Designing a minibinder against thiamine phosphate synthase

The target was thiamine phosphate synthase from an unclassified Vulcanisaeta.

Target sequence: MKLPKGIYGITDTSYTVKNHVDAARAFLEGGVRIVQYRRKEGSIRVMLEEARAIRRLCNEYGAVFIVDDRVDIAILSDADGVHVGLDDAPVDEIKRRFSGLVIGASASTVGEAVQGESWC

Starting binder sequence: SALARWRELRDEFTFEVRLGRDRIDPNKRPAEPQPSPAAARARVSDKDAEIRRTLTELFEEATGRPVVVEARGGRISIDLGELADAALIRELVQ

All structures and binding outcomes here were predicted by a model, not measured.

1. G20D put an aspartate in place of a binder loop glycine that grazed target D12 and T13. The variant ranked worse than the starting design and was dropped. It could not be placed on the target with confidence. Possibly the loop needed glycine's backbone freedom, or lacked room for a side chain.

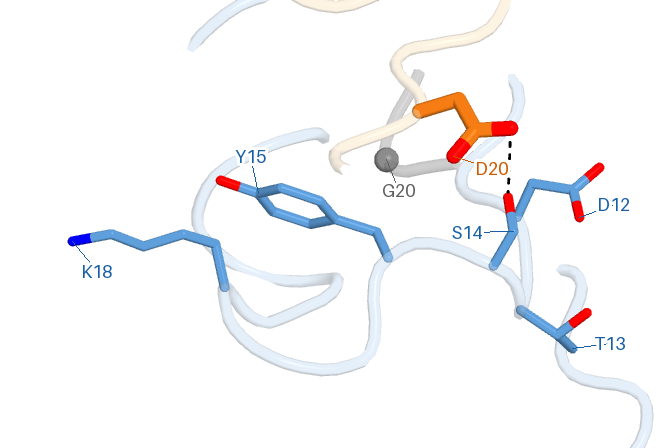
G20D beside target D12, T13, S14, Y15 and K18, with the old residue in gray, the new one in orange and the target's residues in blue. In every panel, a dashed line is a polar contact in that particular model; the description keeps to bonds found in a majority of the models.

2. P37E replaced a proline in the binder's second helix that had no lasting contact with the target. The result ranked about level with the starting design, so proline stayed. Glutamate found no partner either, which probably explained the indifference.

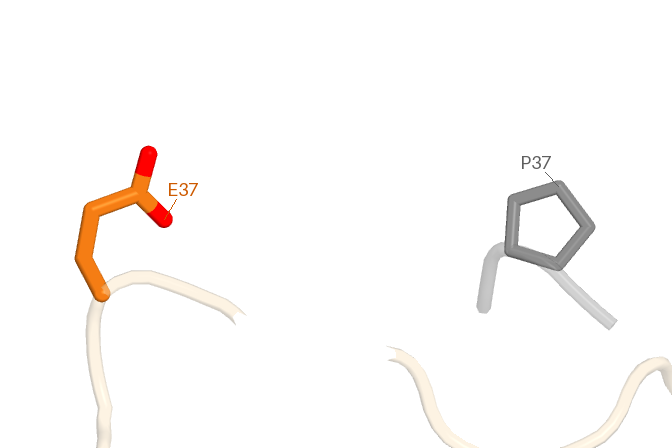
P37E, with the old binder laid onto the new pose and no target residue close enough to draw.

3. I24V shortened a binder loop isoleucine that made no steady target contact. Predicted binding was essentially unchanged, and the change was not kept. Valine likewise stayed out of the interface, so the missing carbon had apparently contributed little.

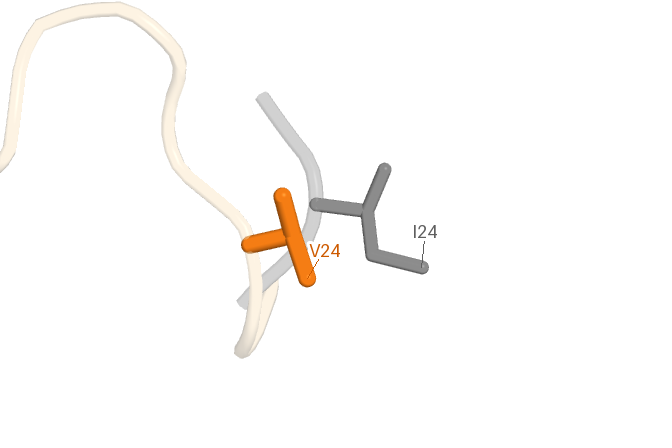
I24V, with the old binder overlaid on the new pose and no target residue in range.

4. D22N removed the charge from a binder loop aspartate with no regular partner on the target. It scored about the same as the starting design and was set aside. The pose shifted, and N22 packed against target Y15 while binder R21 lost its backbone hydrogen bond to target D12. The gain and loss may have cancelled.

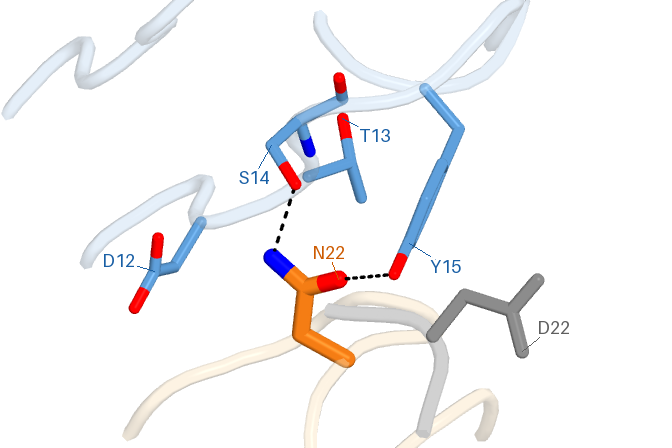
D22N near target D12, T13, S14 and Y15, with the old binder laid onto the new pose.

5. R21P replaced the binder loop arginine that lay against target D12 and shared a backbone hydrogen bond with it. The variant ranked better and became the best design so far. In a shifted pose, P21 rested on target T13 and S14, and binder E82 gained a hydrogen bond to target T16. Proline's ring restricts the backbone, and it may have held the loop in a shape suited to this stretch of the target.

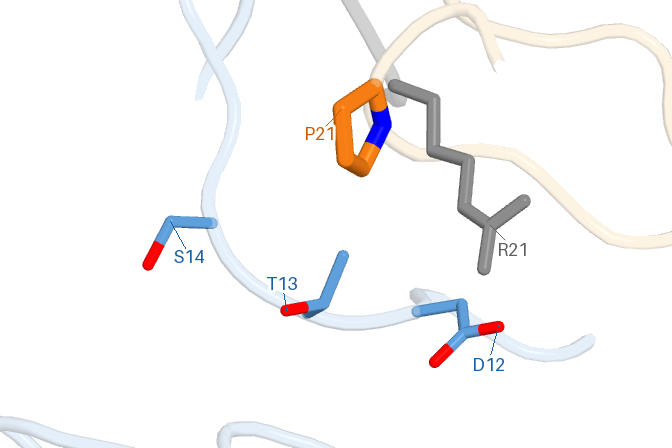
R21P beside target D12, T13 and S14.

6. R29F, made on the R21P design, put an aromatic ring at a binder loop position with no steady target contact. The change was expected to hurt binding and was discarded. No reliable pose emerged, and the contacts did not explain the loss.

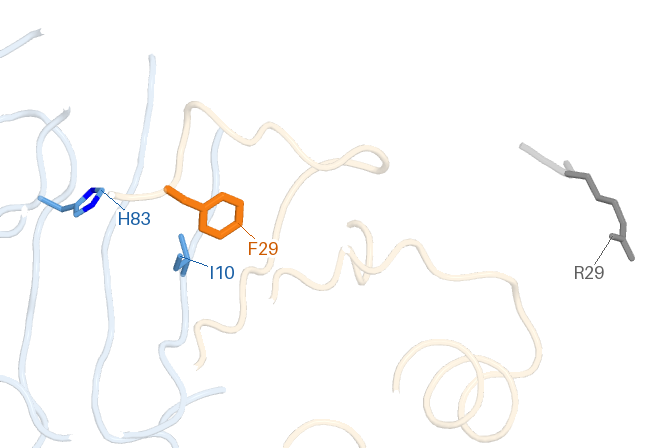
R29F laid onto the earlier design's pose, near target I10 and H83.

7. P37E was tried again, now alongside R21P, with the binder's helical P37 still making no lasting target contact. It scored far below the best design so far and was rejected. The complex had no dependable pose, and the contacts offered no reason. A change that was neutral in one background thus proved a poor guide to another only a residue away.

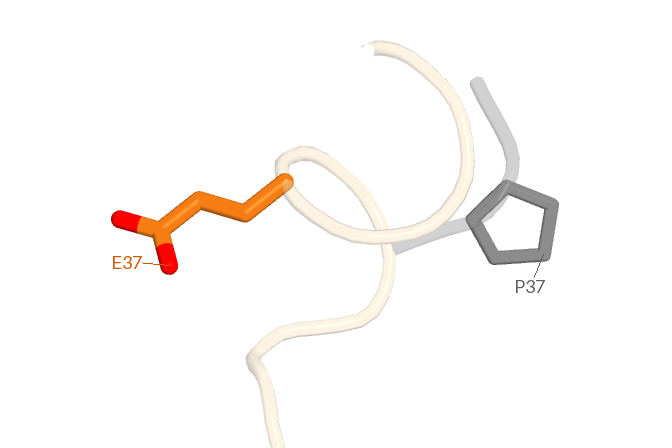
P37E laid onto the earlier design's pose, with no target residue close enough to draw.

8. V93A trimmed a valine in the binder's fourth helix that packed against target G31 and V32. This was predicted to destabilize the complex greatly, so valine stayed. The variant could not be docked with confidence. Alanine's single methyl group was probably too small to cover the nonpolar patch that the branched valine had reached.

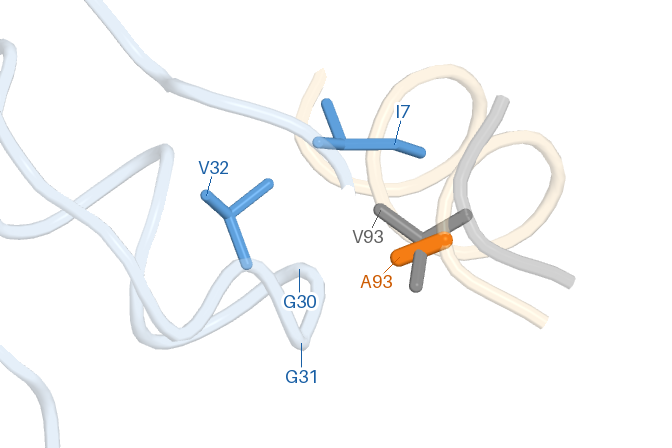
V93A with target I7, G30, G31 and V32.

9. R43E reversed the charge of a binder loop residue that had no consistent target contact. The ranking hardly moved, and arginine was retained. E43 also lacked a partner. Elsewhere, binder R18 gained packing on target D12, while binder R10 left target I7 and binder E82 lost a hydrogen bond to target T16. These exchanges seemed either minor or balanced.

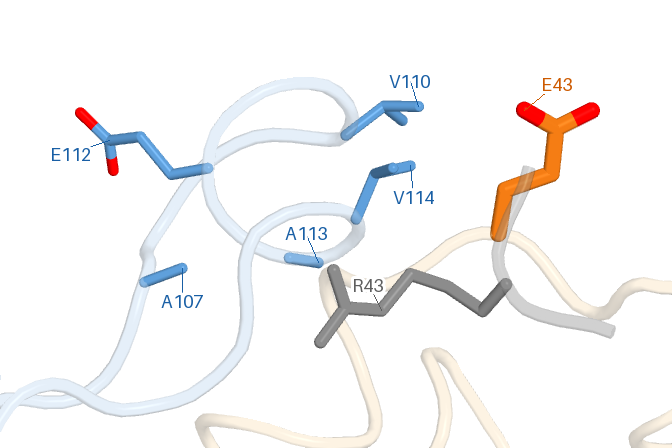
R43E with target A107, V110, E112, A113 and V114.

10. E82V replaced a binder loop glutamate that leaned on target Y15 and hydrogen-bonded to both the backbone and side chain of target T16. The variant ranked far worse and was dropped. Its pose was uncertain. Valine's short, nonpolar side chain could make neither bond. Since one bond had vanished harmlessly in trial 9, the cost more likely came from losing glutamate's reach and polarity together.

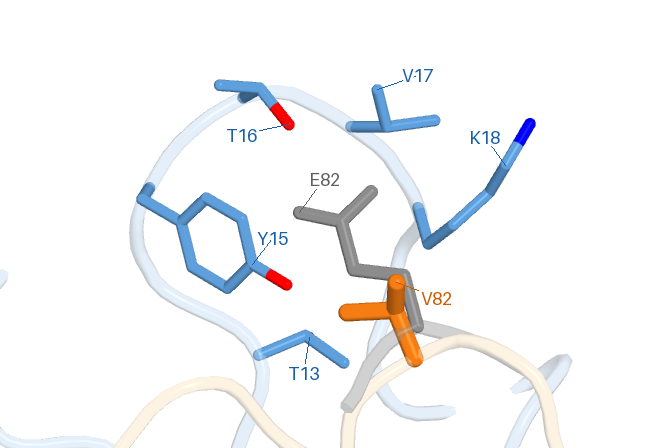
E82V with target T13, Y15, T16, V17 and K18.

11. A86Y enlarged an alanine in the binder's fourth helix that sat against target E29. It was expected to hurt binding severely and was not carried forward. No trustworthy pose remained. The helix probably approached the target too closely here to admit a tyrosine ring.

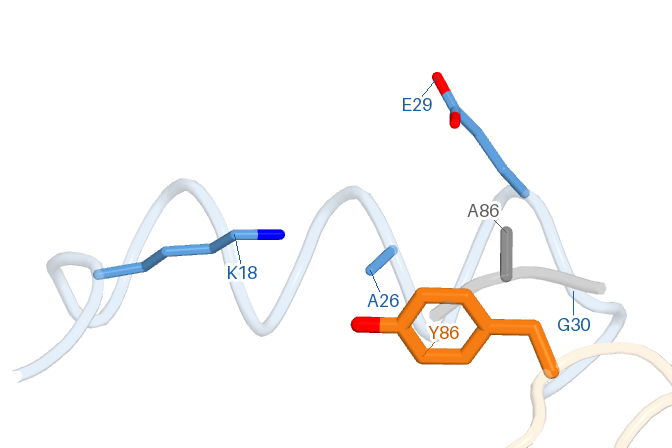
A86Y with target K18, A26, E29 and G30.

12. A84W placed tryptophan at a binder loop alanine that only brushed target K18, A23 and A26. It ranked on a par with the best design so far, and alanine stayed. The indole packed against target A23, A26 and F27, but the pose shifted. Binder L19 lost its backbone hydrogen bond to target D12, and binder P21 and V93 came away from target T13 and V32, respectively. The new hydrophobic contact was apparently paid for elsewhere.

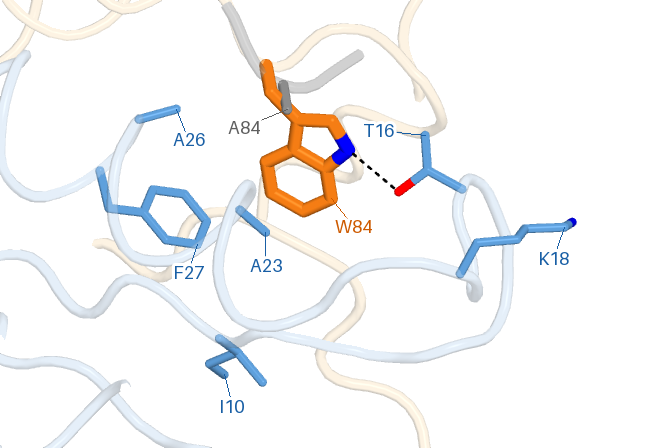
A84W with target I10, T16, K18, A23, A26 and F27.

13. G20L replaced the binder loop glycine, whose backbone now hydrogen-bonded to target Y15. The variant scored below the best design so far and was discarded. It had no convincing pose. With both aspartate and leucine disfavored, the likelier problem was side-chain bulk or lost backbone freedom rather than charge.

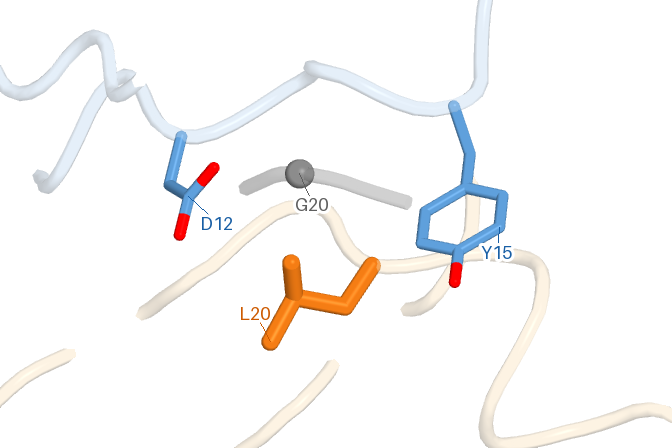
G20L beside target D12 and Y15.

14. P21V exchanged the binder proline resting on target T13 and S14 for a nonpolar residue of similar size. The change was predicted to destabilize the complex, so proline remained. The variant's placement was unreliable. That valine could not stand in suggested that proline's backbone constraint mattered more than its nonpolar surface.

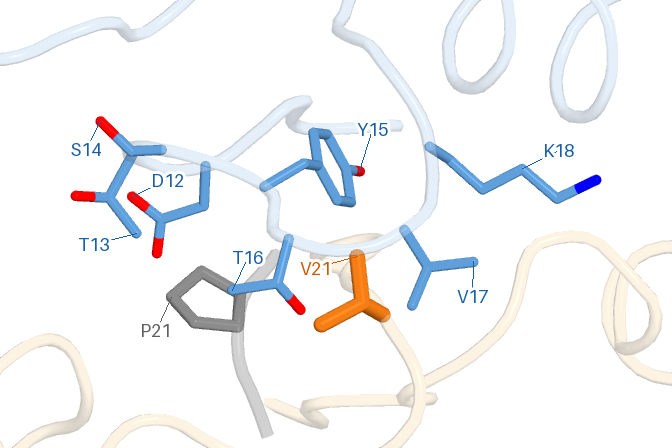
P21V laid onto the earlier design's pose, beside target residues D12 through K18.

15. E91V removed a charge from the binder's fourth helix, at a position with no steady target contact. It ranked far better, making R21P+E91V the best design so far. V91 made no steady contact either, but the pose shifted. Binder F13 and F15 gained backbone hydrogen bonds with target G6, and binder E16 formed a salt bridge with target R38. Meanwhile, binder R18 lost its packing on target I10, and binder L19 lost its backbone bonds to target I10 and D12. The benefit seemed indirect, perhaps arising from the altered strand pairing, though the contacts did not show how valine brought that about.

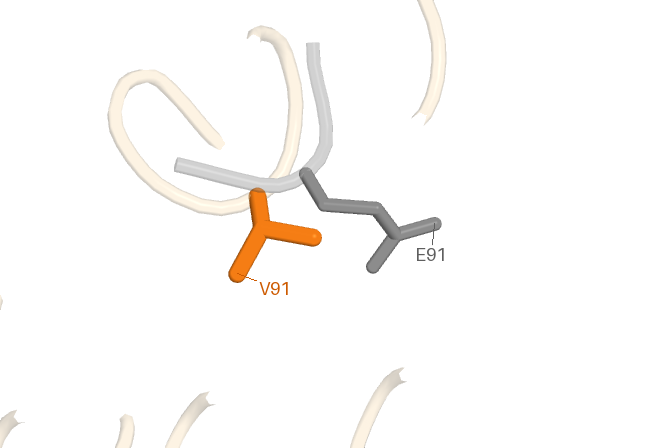
E91V, with no target residue close enough to draw.

16. F15Y added a hydroxyl to a phenylalanine in the binder's first strand, whose backbone hydrogen-bonded with target G6 and Y8. The variant scored above the best design so far and was kept. Binder Y15 made the same backbone bonds, so the contacts left the gain unexplained.

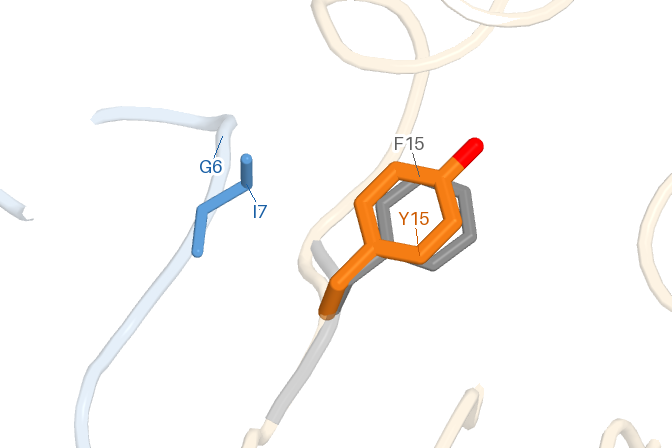
F15Y beside target G6 and I7.

The best design overall was R21P+E91V+F15Y, which ranked far better than the start and had a confidently predicted interface.

Final binder sequence: SALARWRELRDEFTYEVRLGPDRIDPNKRPAEPQPSPAAARARVSDKDAEIRRTLTELFEEATGRPVVVEARGGRISIDLGELADAALIRVLVQ

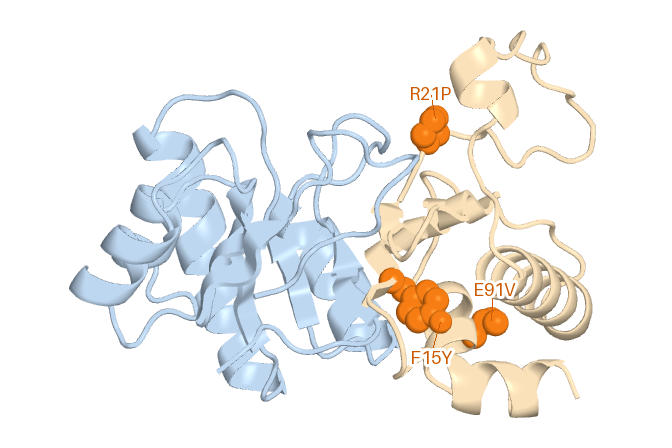
The whole final complex, with the target in pale blue, the binder in pale orange and the side chains of R21P+E91V+F15Y as orange spheres.

The predictions favored a binder that paired its backbone with the target's, through binder F13, Y15 and V17 against target G6, Y8 and I10, with tyrosine preferred to phenylalanine at binder position 15. Nonpolar side chains at binder V17, L19 and I89 gathered around target F27, and binder W6 covered target I7. Salt bridges joined binder E16 to target R38 and binder R75 to target E112 and E117. Of these binder positions, only 15 was varied, so the case for the others rested on the modelled structure alone.

Elsewhere on the binder, the predictions favored glycine at 20 and proline at 21, a long polar glutamate at 82 beside the target loop around T16 and V17, a small alanine at 86 against target E29, and valine's branched bulk at 93 against target G31 and V32. They also preferred valine to glutamate at binder position 91, outside the direct contacts. They argued against adding a side chain at 20, replacing P21 or E82 with valine, crowding 86 or shrinking 93, and gave no net reward for bulk at 84. Even binder positions without steady contacts called for care, since R29F and P37E were both disfavored in the R21P background.